User: A tryptophan sits just before a proline-bearing loop at this site on the methylated-DNA--protein-cysteine methyltransferase from Geomonas.

The target sequence is: MNLYRTTWLSPVGPLHLLADDDHLLCLAFDQNLEAILLRLNGSLARLEENPILTLACGELTEYFAGSRTTFTVPIAPKGTEFQLRAWEALRRIPYGTTVSYQAQAREVGTAGAVRATGSANGRNPIAIIVPCHRVVRSDGGIGGYAGGISVKVQLLELEACSRKS

The starting design, an 80-residue minibinder, is: DRAIREFRALFRRTLRELNRASPEEYEGIIRRFFAEGLRRAREEGASEQFRRAFRTFFRRLFFEIEYRLKNARRRRRRRR

Structure prediction before any mutation:
Amino acid sequence: MNLYRTTWLSPVGPLHLLADDDHLLCLAFDQNLEAILLRLNGSLARLEENPILTLACGELTEYFAGSRTTFTVPIAPKGTEFQLRAWEALRRIPYGTTVSYQAQAREVGTAGAVRATGSANGRNPIAIIVPCHRVVRSDGGIGGYAGGISVKVQLLELEACSRKS
Amino acid sequence: DRAIREFRALFRRTLRELNRASPEEYEGIIRRFFAEGLRRAREEGASEQFRRAFRTFFRRLFFEIEYRLKNARRRRRRRR
């Protein structure tokens, strides 16, 4: 298995991408890059783009320009069975909308596991594409985000602005 | 449209800033342009035409930054 990585300069700060030959494995902010690289043996990755990384970066450009609402790049997030269910629930949240942590926990099938769901969201290996930024508190509070709250607000603002049609 | 003309002027100023900047300054430049574009696009009355202009200018800024970063990497790689 070959591993490739690149850093893409986004309008919300650097994004670090890791892929194998077939799937995107990681899209991370500076704050959580080290932990994710350790989990994925990303230190063995070549500092080189491959077709997956090229596709992902192109789609991210379109996303930040407000013209892309869904991603086609193949992804393979790694995690526990619970984490995978939590992240799959995230993928079903439509562009430009939000759900509560409670609603996500119900979707995962473990109502009352709100804290565990929030923890799984914080360990999301593929930010933006697996849209944990679309989960907010039931009282309307923004909640936490691995890239920082200001980035979360900017992503939500971008989606709200672009969805208005 | 006044909003589009004003944002185009901001884009032109941003390109001039980029032209004088070093690569370590590019992050700040793109972040500020994006934040200001989002702020104007969210304002009451922002038109679909403005949002299209924002997307156009933003994409152009991205291409310019990518081009400059590739050139900076080539210059460093040739040394040592």

How do they meet?

Advisor: The binder's second helix lies across target L9 to P14 and reaches L158 and C161, while its third covers target W8, T61, F64 and A65. All structures and binding effects here are computed, and only experiments could confirm them.

User: What is the net effect on binding of E48L, in the binder's third helix?

Advisor: Essentially none is predicted. The glutamate has no lasting target contact, and leucine reaches the target's terminal S165 without evident benefit. The starting design remains the current lead.

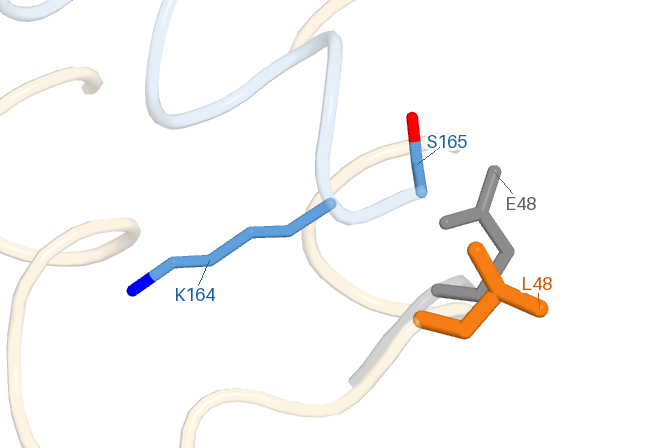
E48L beside target K164 and S165, with the old side chain gray, the new one orange and target residues blue. Here and below, any dashes link polar atoms that lie close in one sampled model; a bond that most other predictions lack is treated as absent in the text.

User: With L38D, in the second helix, is binding tightened or loosened?

Advisor: Greatly loosened, by the look of the prediction. Leucine rests against target Q154 and L158, whereas the aspartate variant finds no reliable placement. Burying a charge against that leucine is probably costly.

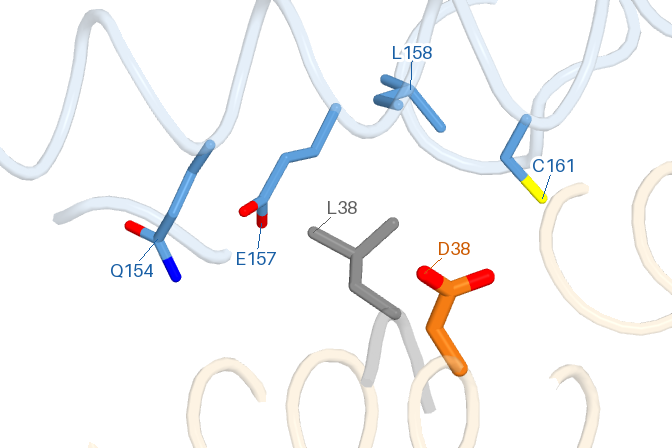
L38D, overlaid on the earlier design's pose, with target Q154, E157, L158 and C161.

User: Do F62I and E66Q, together in the third helix, improve or spoil binding?

Advisor: They improve predicted binding, and this variant becomes the current lead. Isoleucine keeps phenylalanine's contacts with target W8 and T61 but gives up P11. Where glutamate only grazes W8, glutamine lies against it and hydrogen-bonds to the target's L9 backbone. An amide suits an exposed strand edge, though neither mutation can be credited alone.

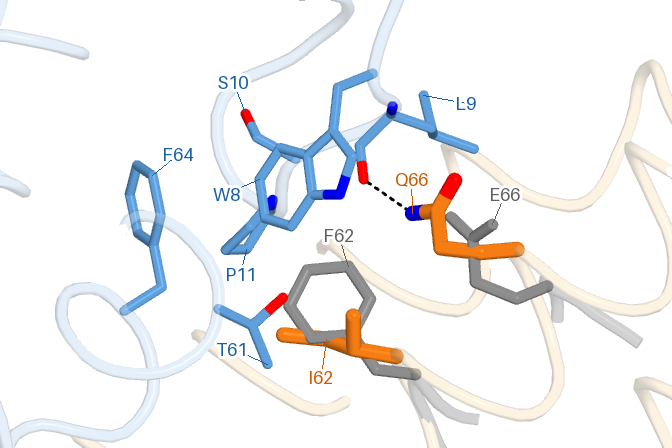
F62I and E66Q with target W8 to P11, T61 and F64.

User: Might R31M, in the second helix, make the design bind more poorly?

Advisor: Yes, poorer binding is expected. Arginine contacts target V12 and hydrogen-bonds to its backbone, while methionine merely brushes P11. Losing that donor may be the cost in this lead.

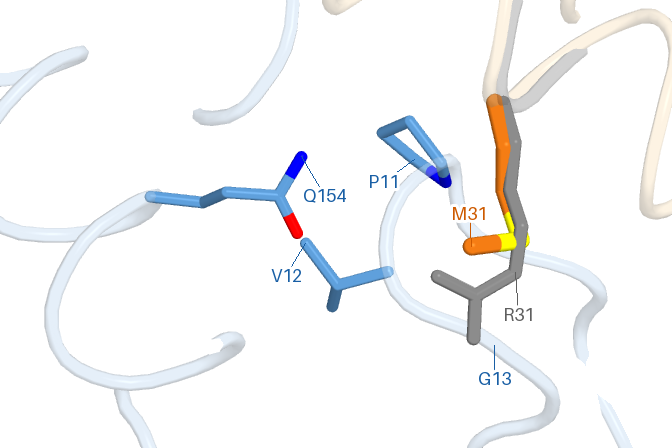
R31M with target P11, V12, G13 and Q154.

User: Is the effect of I62Y on affinity positive, negative or null?

Advisor: Negative, as modelled. Tyrosine retains the contacts with target W8 and T61 and even hydrogen-bonds to W8. However, binder Q66 loses its packing against W8 and binder R31 its backbone bond, suggesting that the bulky ring displaces other contacts.

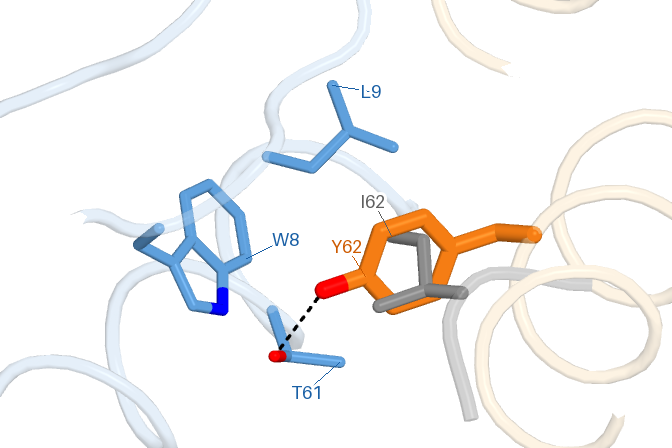
I62Y with target W8, L9 and T61.

User: Does pairing R55V with K70N, both in the third helix, sacrifice binding strength?

Advisor: Yes, much predicted strength is sacrificed. Arginine spans target A65, G66 and S67, but valine reaches only A65, and position 70 makes no steady contact either way. Valine and asparagine are both weaker helix formers, which may contribute, but their effects cannot be separated.

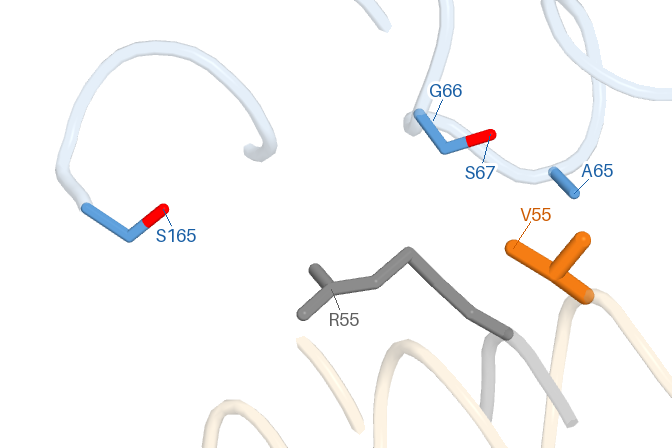
R55V with target A65, G66, S67 and S165.

User: What is the net effect of E27A with R31M, in the second helix?

Advisor: A large net loss in computed binding. Binder E27 normally lies against target L9, G13 and P14, and R31 holds V12. With both replaced, no dependable bound arrangement emerges. Since R31M alone costs less, shortening residue 27 probably removes useful packing.

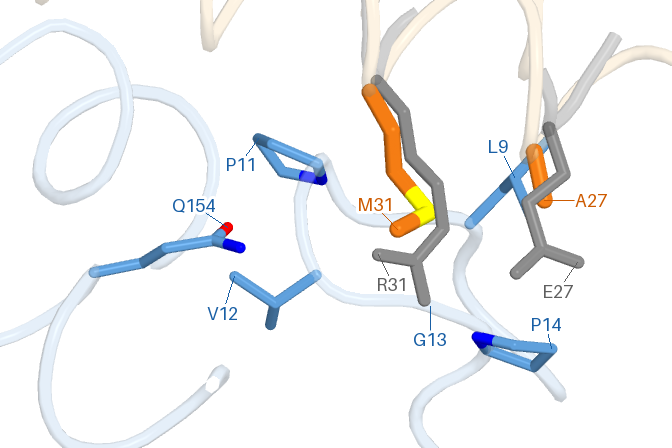
E27A and R31M with target L9 and P11 to P14.

User: With Q66S, is binding tightened or loosened?

Advisor: Sharply loosened, the prediction suggests, and the variant has no convincing docked position. Serine is presumably too short to replace glutamine against target W8 or reach the L9 backbone. The current lead still carries just F62I and E66Q.

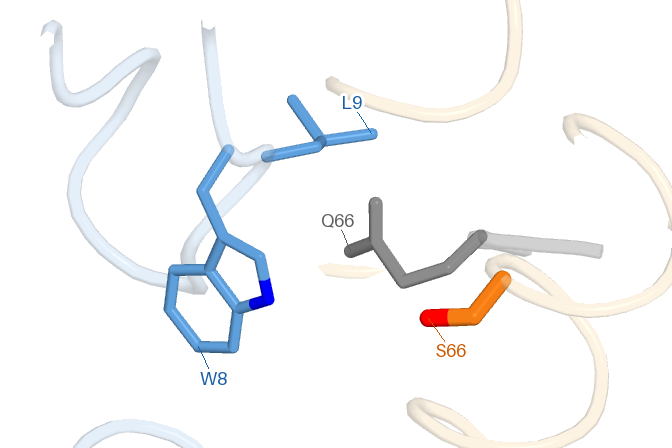
Q66S with target W8 and L9.

User: Does R59T, in the third helix, tend to improve or spoil binding?

Advisor: It is predicted to improve it greatly, and it joins the current lead. Arginine's hydrogen bond to target S67 disappears, and threonine only skims target T61 and A65, so local contacts don't explain the gain. The binder may settle better without the long side chain: its F34 gains target V12 and Q154, and its L38 regains Q154.

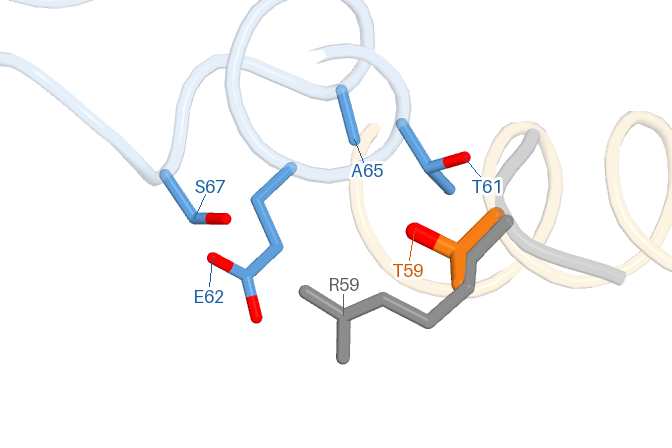
R59T with target T61, E62, A65 and S67.

User: Might a variant with F58P and R73F, both in the third helix, bind more poorly?

Advisor: Yes, far poorer binding is expected. Binder F58 fits against target P11, F64 and A65, and proline keeps none of this. Position 73 loses only a faint touch on target T7. Proline's tendency to break helices makes it the likelier cause, though it isn't tested alone.

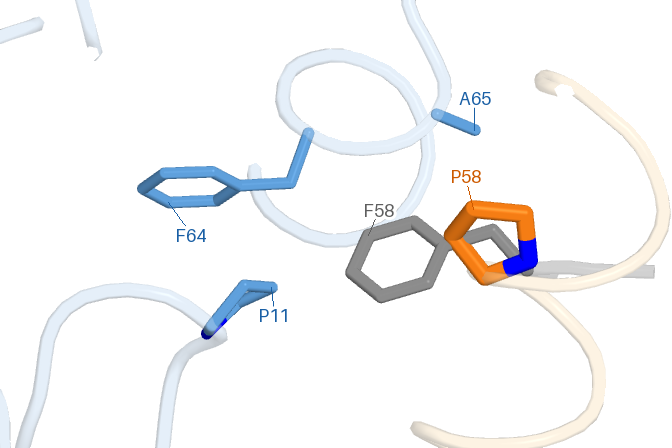
F58P with target P11, F64 and A65.

User: Is the effect of I4E, in the first helix, plus F63L, in the third, positive, negative or null?

Advisor: Positive for predicted affinity, so both enter the current lead. Leucine settles against target T61, which phenylalanine hardly reaches, while position 4 stays off the interface. Binder F54 gains target L158, although binder F58 loses P11 and F64. Which mutation helps is unresolved.

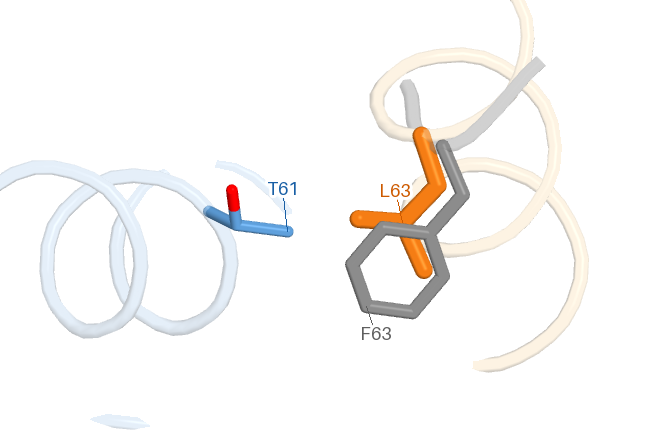
F63L with target T61.

User: Does I30L, in the second helix, with L69A, in the third, sacrifice binding strength?

Advisor: No, modelled strength is roughly preserved, and the current lead stands. Both positions give up close contact with target L9, though the new leucine keeps S10 and P11. A new salt bridge between binder K70 and target E49 may compensate.

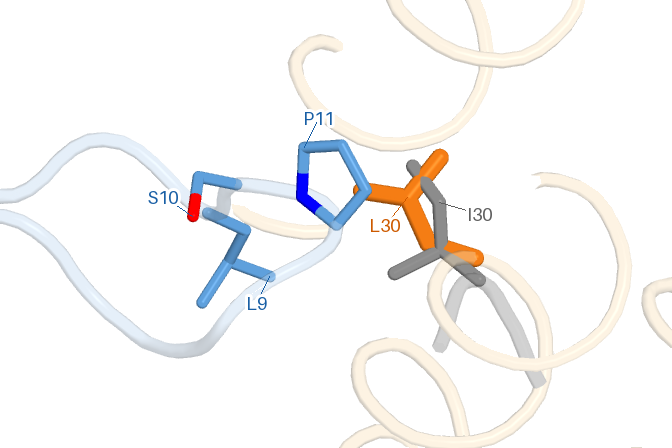
I30L with target L9, S10 and P11.

User: What is the net effect of E27L with F58M?

Advisor: No appreciable effect is predicted, so neither is kept. Leucine covers target L9, G13 and P14 as glutamate does, suggesting that reach matters more than charge there. Methionine, hydrophobic like phenylalanine, keeps target A65 and adds P11.

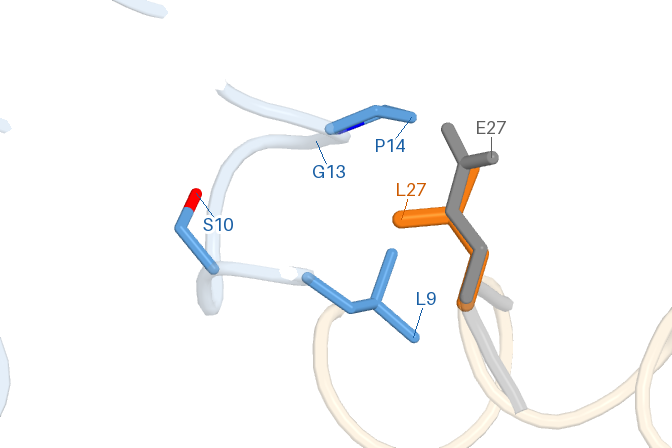
E27L with target L9, S10, G13 and P14.

User: With R31M and R55A together, is binding tightened or loosened?

Advisor: Seemingly neither, as computed, and the current lead is unchanged. Methionine again loses the bond to target V12, while alanine trades target G66 and S67 for A65. Binder F58 shifts onto target P11 and F64, perhaps offsetting this. Neither arginine appears indispensable in this setting.

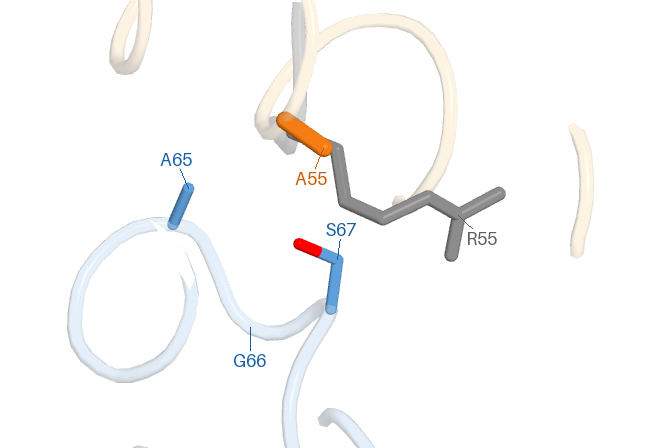
R55A with target A65, G66 and S67.

User: Does F34P, in the second helix, combined with K70Y improve or spoil binding?

Advisor: It spoils predicted binding severely. Binder F34 bridges target P11, V12, F64, Q154 and L158, whereas proline scarcely meets P11. Position 70 loses only a marginal contact with target E49. Removing a central ring and distorting its helix plausibly dominates, though K70Y may contribute.

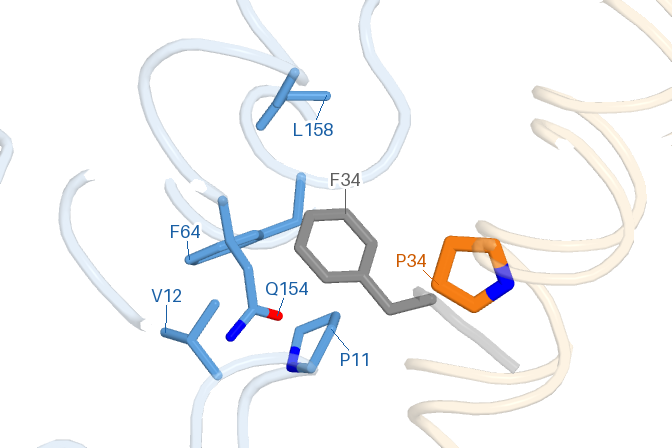
F34P with target P11, V12, F64, Q154 and L158.

User: Which design comes out best overall?

Advisor: The variant carrying I4E, R59T, F62I, F63L and E66Q, which is predicted to bind far better than the start, with a confidently modelled interface.

Its sequence is: DRAEREFRALFRRTLRELNRASPEEYEGIIRRFFAEGLRRAREEGASEQFRRAFRTFFTRLILEIQYRLKNARRRRRRRR

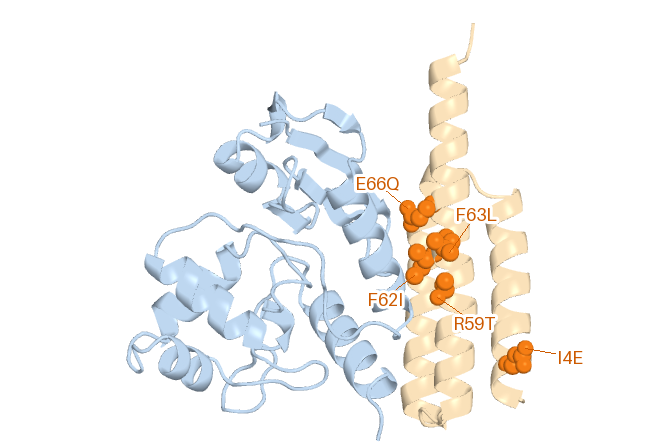
The whole final complex, with the target pale blue, the binder pale orange and side chains that differ from the start as orange spheres.

User: What does this target want from a binder?

Advisor: The predictions favor a hydrophobic center, with binder F34 between target P11, F64 and L158, and binder L38 against target Q154 and L158. Around target W8, they favor isoleucine over tyrosine at binder position 62, and a glutamine at 66 long enough to bond to the L9 backbone.

Elsewhere on the binder, they favor threonine over arginine at 59, a side chain longer than alanine at 27, and a sizeable hydrophobic residue at 58. Leucine at 63 is supported only alongside I4E, and the value of arginine at 31 depends on context. They argue against aspartate at 38, serine at 66, the R55V and K70N pair and, most likely, proline within either contacting helix.